User: How can a binder grip a surface where small hydrophobic patches lie among charged side chains and exposed backbone? The target is a TraR/DksA C4-type zinc finger protein from Alphaproteobacteria, and the binder is an antibody Fv.

Target: MEPDLKAARRRLEERKSDLENMSALSHEARAPVELDQQSVGRLSRMDALQQQAMAEAQERARKRDLVRIEMAERRLTSGDYGWCIDCGEAIPDKRLEIDPMAEKCVRCASG

Starting design: VH: DVQLQESGPGLVKPSQSLSLTCSVTGYSITRRGAWSWIRQFPGNKLEWMGYIDHDGDTYFNPSLKSRFSITRDTSKNQFFLKLNSVTTEDTATYYCTRGMGGPGAMLFWGQGTSVTVSS VL: DIQLTQTTSSLSASLGDRVTISCRASQDIKYNLNWYQQKPDGTVKLLIYYALFLESGVPSRFTASGSGRDYSLAISNLEQEDIATYFCQQGYGGVATFGGGTKLEIK

In silico complex, binder last:
Amino acid sequence: MEPDLKAARRRLEERKSDLENMSALSHEARAPVELDQQSVGRLSRMDALQQQAMAEAQERARKRDLVRIEMAERRLTSGDYGWCIDCGEAIPDKRLEIDPMAEKCVRCASG
Amino acid sequence: DVQLQESGPGLVKPSQSLSLTCSVTGYSITRRGAWSWIRQFPGNKLEWMGYIDHDGDTYFNPSLKSRFSITRDTSKNQFFLKLNSVTTEDTATYYCTRGMGGPGAMLFWGQGTSVTVSS
Amino acid sequence: DIQLTQTTSSLSASLGDRVTISCRASQDIKYNLNWYQQKPDGTVKLLIYYALFLESGVPSRFTASGSGRDYSLAISNLEQEDIATYFCQQGYGGVATFGGGTKLEIK
């Protein structure tokens, strides 16, 4: 059964918008931390450095997902969307509803 | 699961035709995929030659002169390379591969078969 | 055609080291870059696809990065089995091309 390409485009646009919004909201958390905030205390400074590191890691993960969205959009254009890159079988609709960037069917992804 | 195996002559004389077979097991060549030929020259340079897709349509490297064809036999689950009027510059190891859609990632490779073009 | 340049043709390192192999495209290829390992016996395996993503069964000590024209493959905690030649490849313009390869040796 061929995938619903219109629904796929909508899901990818929604996912892209969500990722871009989270990147914008995290901008302050990724800003450099002032290391000599004496009035706030040492424990608060360490928490801020830890939060910055976590925010940077999350942003790297979001950028990788944005690349996955771009590749899914290319597969939509080329007609390859919804087919497993390993085995060539159709990716189940349920899997594409959960992860519209999926490139592998459940069997090939678990291998 | 998917396996590809090249076969053909190891030695071909100049001006003759080179014919190679890729035998595929564990996967039907009529399922989605791009079934490619790639060659590696002495000195390690890799050159993509073209592919036949799951529908039987062919796509060739435009930088190669029209000296070759790619065909298939779905009943044997095989695809083929035929290169006409070979010269010593066609001496290479030939690989068959499977990728998804076009000349993108080559997900599965055969073991390669060495071909020497010599008198 | 889009050309790929691997300026380092040979690289020597010790077991346990981290090495980085570079690949530069003649134009922006928008993550359409793949990395392959060719063992000395001639066998070839896909390592990385779409510039960033690890193929199934490839050890996590292989990582990759890059964007635009510049891409890198990194191998950490080098092992003896990593002795191989590493090739980048792209198909963005509809014609696949390969880099010249980087041969990794363990001293």
């Amino acid at each position: 059964m061929e995938p619903d390409l219109k629904a796929a485009r909508r899901r990818l646009e929604e996912r892209k918008s969500d990722l871009e919004n989270m990147s914008a909201l995290s901008h302050e958390a990724r800003a450099p931390v002032e290391l000599d905030q004496q009035s706030v205390g040492r424990l608060s400074r360490m928490d801020a450095l830890q939060q910055q590191a976590m925010a940077e890691a999350q942003e790297r993960a979001r950028k990788r997902d944005l690349v996955r969205i771009e590749m899914a959009e290319r597969r939509l254009t080329s007609g390859d969307y919804g087919w497993c890159i390993d085995c060539g079988e159709a990716i189940p609709d349920k899997r594409l509803e959960i992860d519209p960037m999926a490139e592998k069917c459940v069997r090939c992804a678990s291998g | 699961d998917v396996q590809l195996q090249e076969s053909g002559p190891g030695l071909v004389k100049p001006s003759q035709s080179l014919s190679l077979t890729c035998s595929v097991t564990g996967y039907s060549i009529t399922r989605r995929g791009a079934w490619s030929w790639i060659r590696q020259f002495p000195g390690n340079k890799l050159e993509w030659m073209g592919y036949i897709d799951h529908d039987g349509d062919t796509y060739f490297n435009p930088s190669l002169k029209s000296r070759f064809s790619i065909t298939r036999d779905t009943s044997k689950n095989q695809f083929f390379l035929k290169l006409n009027s070979v010269t010593t510059e066609d001496t290479a190891t030939y690989y068959c591969t499977r990728g998804m859609g076009g000349p993108g990632a080559m997900l599965f490779w055969g073991q390669g078969t060495s071909v020497t073009v010599s008198s | 055609d889009i050309q790929l340049t691997q300026t380092t043709s040979s690289l020597s390192a010790s077991l346990g080291d981290r090495v980085t192999i570079s690949c530069r495209a003649s134009q922006d290829i928008k993550y359409n870059l793949n990395w392959y390992q060719q063992k000395p016996d001639g066998t070839v395996k896909l390592l990385i696809y779409y510039a960033l993503f690890l193929e199934s069964g490839v050890p996590s000590r292989f990582t990759a990065s890059g964007s635009g024209r510049d891409y890198s493959l990194a191998i950490s905690n080098l092992e003896q089995e990593d002795i191989a030649t590493y090739f980048c490849q792209q198909g963005y313009g509809g014609v696949a091309t390969f880099g010249g390869g980087t041969k990794l040796e363990i001293k």

Expert: It needs to cover those patches while offering partners to the polar groups it buries. At the start, VL mainly meets a target helix carrying R64, V67 and M71, while VH meets the target loop from D80 to E89. Numbering is sequential along each chain. All structures and outcomes here are computed rather than measured, and may be mistaken.

User: Does VL K30→S weaken or strengthen the grip?

Expert: It weakens the predicted grip greatly. The lysine only grazes target E70 and M71, yet the serine variant has no reliable placement. Such slight contacts do not explain the loss.

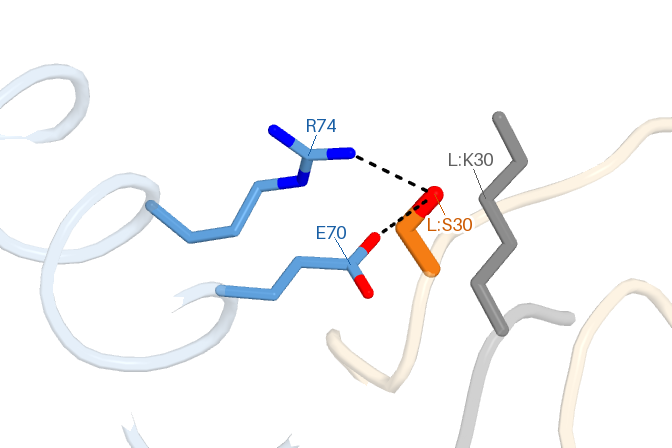
VL K30→S, with the old side chain gray, the new one orange, and target E70 and R74 blue. Dashes in these pictures mark polar contacts in a single prediction; the text counts only contacts that most of the models share.

User: Is VL Y31→E worse at binding than the current lead?

Expert: Yes, it is predicted to be far worse. The tyrosine rests against target V67, whereas the glutamate variant's position is uncertain. A carboxylate is probably a poor cover for valine's hydrocarbon.

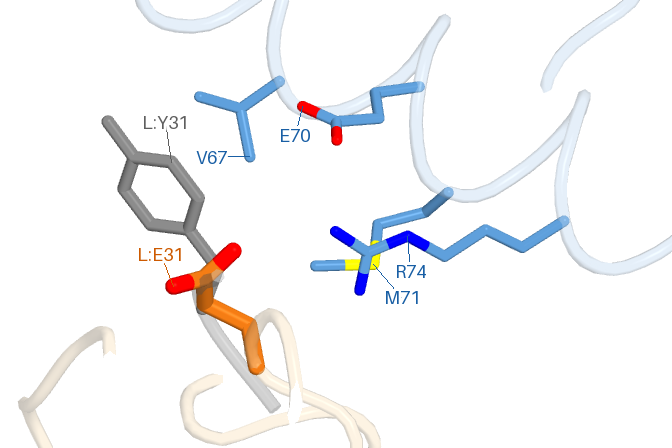
VL Y31→E beside target V67, E70, M71 and R74.

User: True or false: VL F53→W strengthens binding.

Expert: False; modelled binding gets much weaker. Phenylalanine lies against target R64, V67 and R68, and tryptophan yields no dependable arrangement. The larger ring may not fit among them.

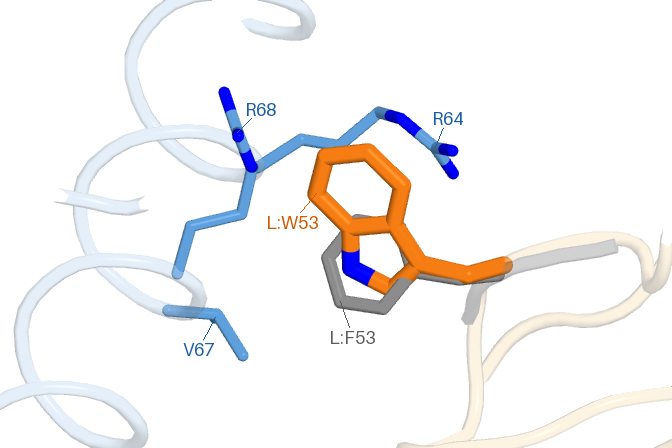
VL F53→W laid onto the earlier design's pose, with target R64, V67 and R68.

User: Does VL G91→S give better affinity than the current lead has?

Expert: Yes, better predicted affinity, and it becomes the current lead. Glycine has no steady contact, while serine hydrogen-bonds through its backbone to target R74. Nearby, VL N32 gains packing on target M71 and VL Y50 a hydrogen bond to target R75. Serine is less flexible than glycine and may help set the shape of CDR-L3.

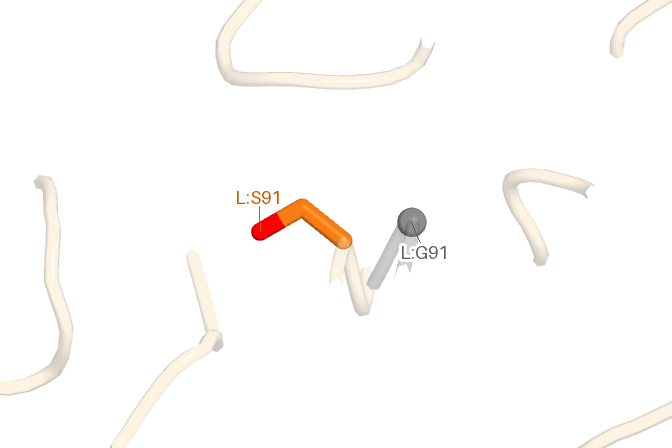
VL G91→S, with no target residue close enough to draw.

User: Does VL S91→P weaken or strengthen that grip?

Expert: It weakens it sharply in the prediction, so serine stays. The backbone bond to target R74 disappears, as does VL N32's contact with target M71. Stiffness alone seems insufficient, since proline may impose an unsuitable loop shape.

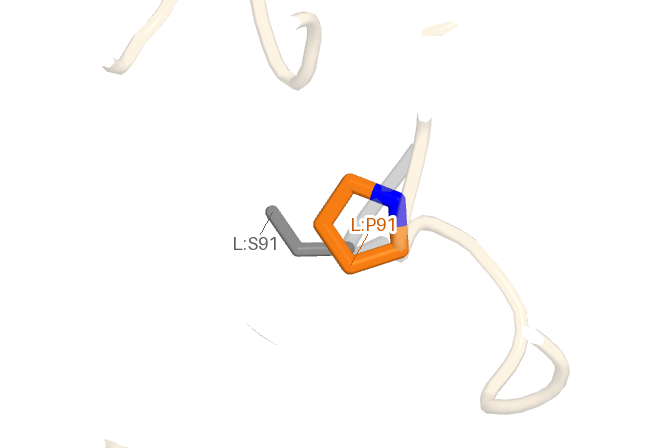
VL S91→P, with no target residue near enough to show.

User: Is VL S56→W worse at binding than the current lead?

Expert: Yes, far worse as modelled. Serine hydrogen-bonds to target K104 and the backbone of target C108, while tryptophan only leans on target G111. That packing apparently cannot replace the bonds of a small polar residue.

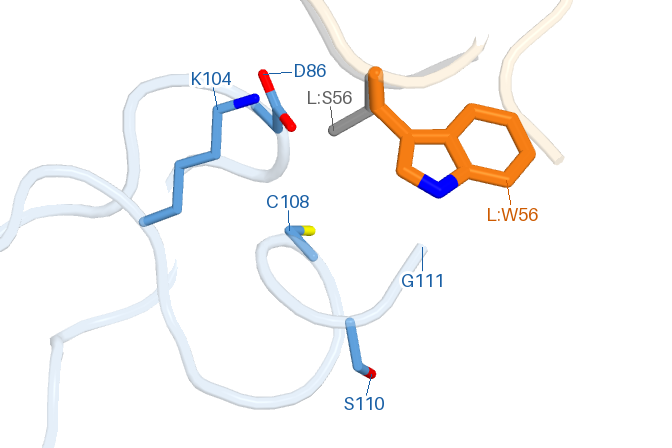
VL S56→W among target D86, K104, C108, S110 and G111.

User: True or false: VL Y50→R strengthens binding.

Expert: False; binding is expected to be much weaker. Tyrosine covers target M71 and hydrogen-bonds to target R75, and the arginine variant cannot be placed with confidence. Losing the ring and bringing a positive charge near target R75 are plausible causes.

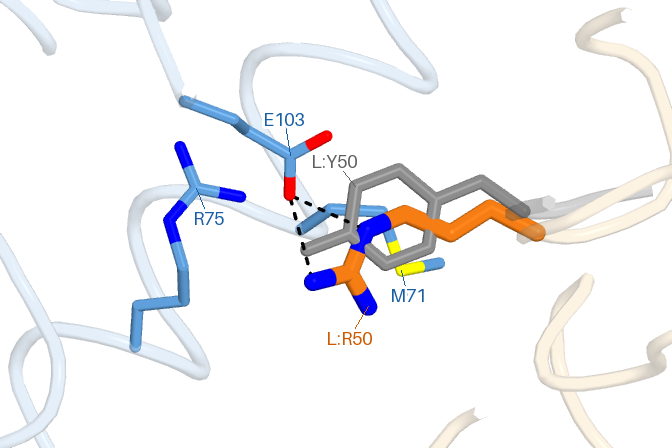
VL Y50→R with target M71, R75 and E103.

User: Does VH G101→L give better affinity than the current lead has?

Expert: Yes, computed affinity improves, and the mutation is carried forward. Glycine scarcely reaches target D80, whereas leucine packs against it and adds a backbone hydrogen bond. Elsewhere, VH R31 gains a bond to the backbone of target C87, while VH Y27 loses its backbone partners and VH R32 its salt bridge to target D80. Filling space beside CDR-H3 seems to outweigh those losses.

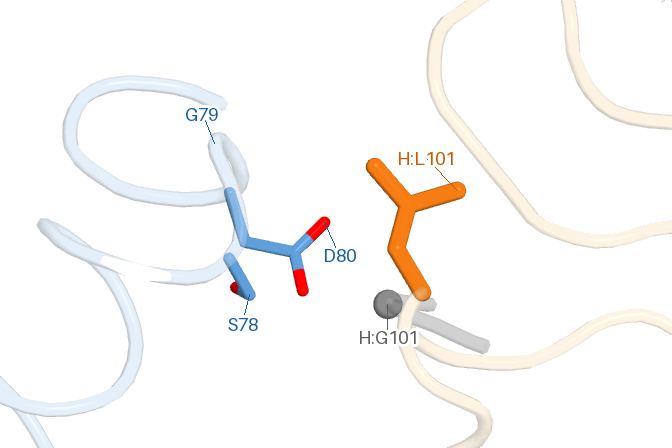
VH G101→L beside target S78, G79 and D80.

User: Does VH M100→R weaken or strengthen the grip?

Expert: It weakens the predicted grip. Both side chains contact target I85. Arginine adds a salt bridge to target E103 but also approaches target R75, and that repulsion, or the cost of burying a charge, may exceed the gain.

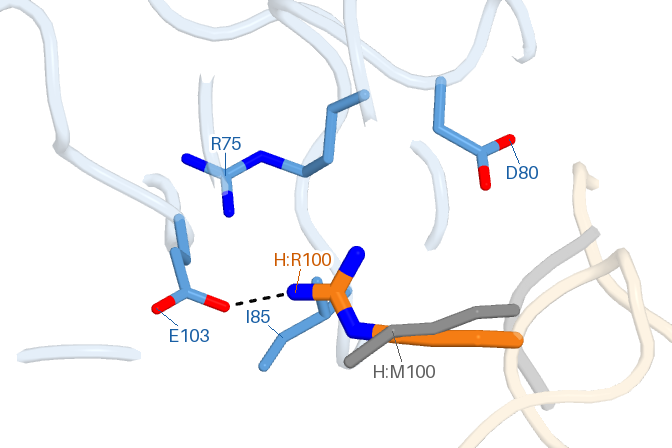
VH M100→R among target R75, D80, I85 and E103.

User: Is VL F53→L worse at binding than the current lead?

Expert: Yes, it is predicted to be worse. Leucine keeps target R64 and R68 but loses V67, and VH L101's bond to target D80 also goes. Taken with the tryptophan round, this suggests that phenylalanine has the size and shape to span this patch.

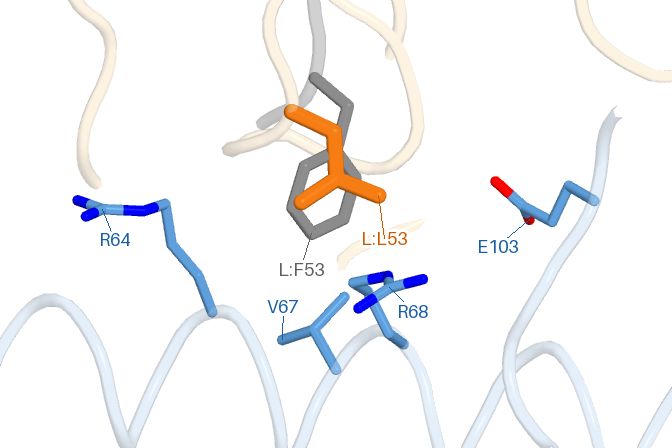
VL F53→L with target R64, V67, R68 and E103.

User: True or false: VH L101→N strengthens binding.

Expert: False; computed binding falls steeply. Asparagine still touches target D80, but the backbone hydrogen bond is gone, along with VH R31's hold on target C87 and G88. Leucine's nonpolar bulk may seat the loop in a way that neither glycine nor an amide does.

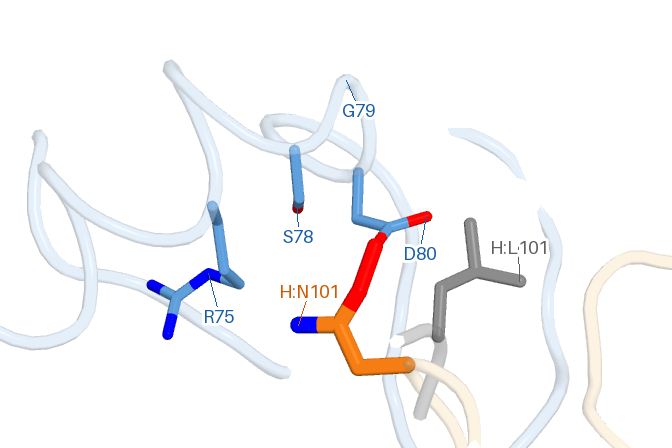
VH L101→N beside target R75, S78, G79 and D80.

User: Does VH R31→F give better affinity than the current lead has?

Expert: No, poorer predicted affinity. Arginine forms a salt bridge with target E89, bonds to the backbone of target C87 and lies along target G88 and E89. Phenylalanine merely brushes target C87, and its lack of charge and hydrogen-bond donors probably accounts for the drop.

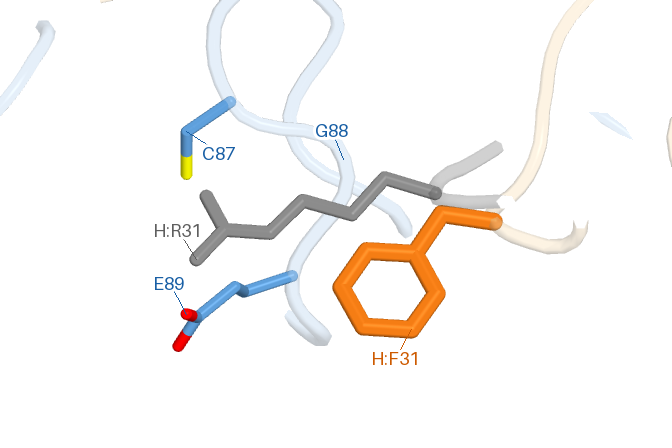
VH R31→F with target C87, G88 and E89.

User: Does VH G33→F weaken or strengthen the grip?

Expert: It strengthens the modelled grip and joins the current lead. Where glycine has no lasting contact, the ring settles on target I85 and G88, probably covering exposed nonpolar surface. VH Y27 regains contact with target G88, and VH R31 shifts its packing to target W83.

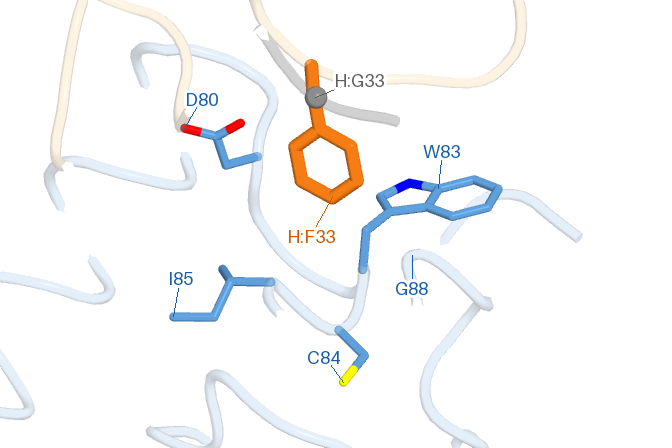
VH G33→F among target D80, W83, C84, I85 and G88.

User: Is VL Y92→S worse at binding than the current lead?

Expert: No, they are predicted to be comparable, and tyrosine stays. Tyrosine's backbone bonds to target R74, while serine has no steady contact. VL S91 also loses its bond to target R74, but VL K30's backbone gains one, which may compensate.

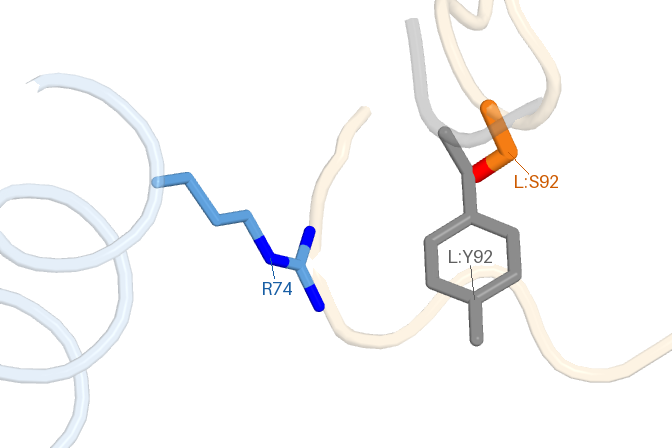
VL Y92→S beside target R74.

User: True or false: VH F33→I strengthens binding.

Expert: False; expected binding is far weaker. Isoleucine touches target C87 and G88 instead of I85 and G88, and VH Y27 loses target G88. The shorter, branched side chain appears unable to cover target I85 as the ring does.

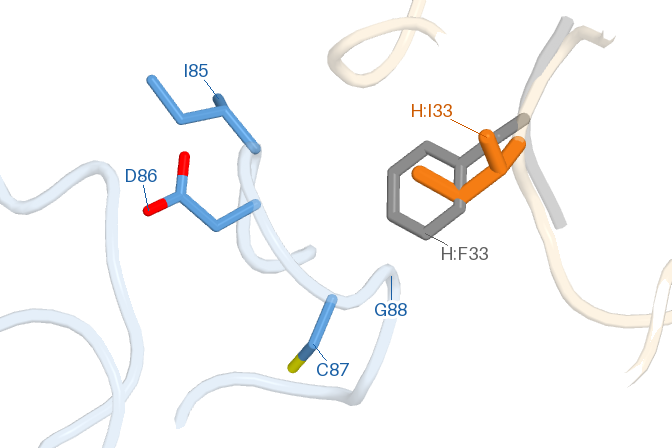
VH F33→I, the old binder laid onto the new pose, with target I85, D86, C87 and G88.

User: Does VH L107→M give better affinity than the current lead has?

Expert: No, predicted affinity is about equal, so leucine stays. Both rest on target I85, suggesting that either hydrophobic chain serves. Added contacts from VL Y49 and VL S56 bring no clear benefit.

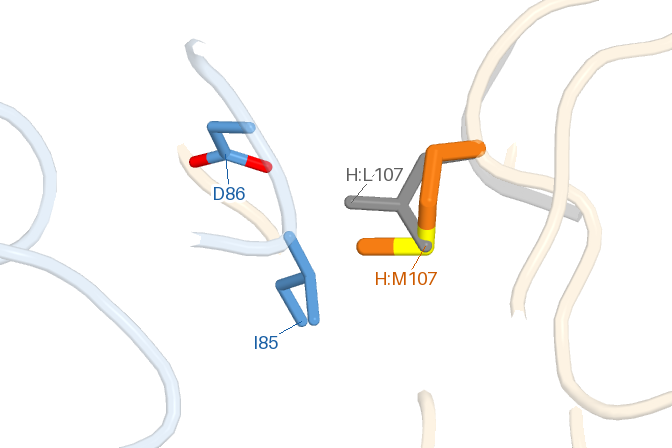
VH L107→M with target I85 and D86.

User: Which design comes out best overall?

Expert: The one carrying VL G91→S, VH G101→L and VH G33→F. It is predicted to bind far better than the start, with a confidently modelled interface.

Final design: VH: DVQLQESGPGLVKPSQSLSLTCSVTGYSITRRFAWSWIRQFPGNKLEWMGYIDHDGDTYFNPSLKSRFSITRDTSKNQFFLKLNSVTTEDTATYYCTRGMLGPGAMLFWGQGTSVTVSS VL: DIQLTQTTSSLSASLGDRVTISCRASQDIKYNLNWYQQKPDGTVKLLIYYALFLESGVPSRFTASGSGRDYSLAISNLEQEDIATYFCQQSYGGVATFGGGTKLEIK

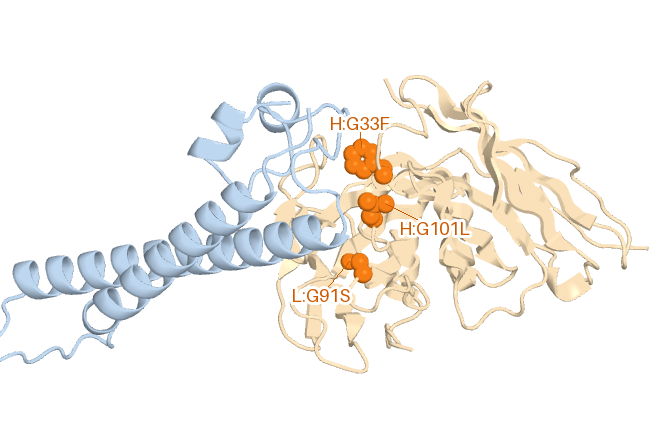
The whole final complex, target pale blue and binder pale orange, with side chains that differ from the start as orange spheres.

User: What does this target want from a binder?

Expert: Along the target helix, the predictions favor aromatic side chains: VL Y31 and VL F53 over target V67, and VL Y50 against target M71 and R75. They favor serine at VL 56 for hydrogen bonding and at VL 91, probably for loop shape, and they prefer lysine at VL 30 for unclear reasons.

On the target loop, they favor nonpolar packing from VH F33 and VH M100 at target I85 and from VH L101 at target S78 to D80, with VH R31 pairing with target E89. VL 92 tolerates serine, and VH 107 methionine.

They argue against replacing those packing residues with charged or polar ones, placing bulky rings at VL 56 or VH 31, resizing VL F53, trading VH F33 for isoleucine, and putting proline at VL 91.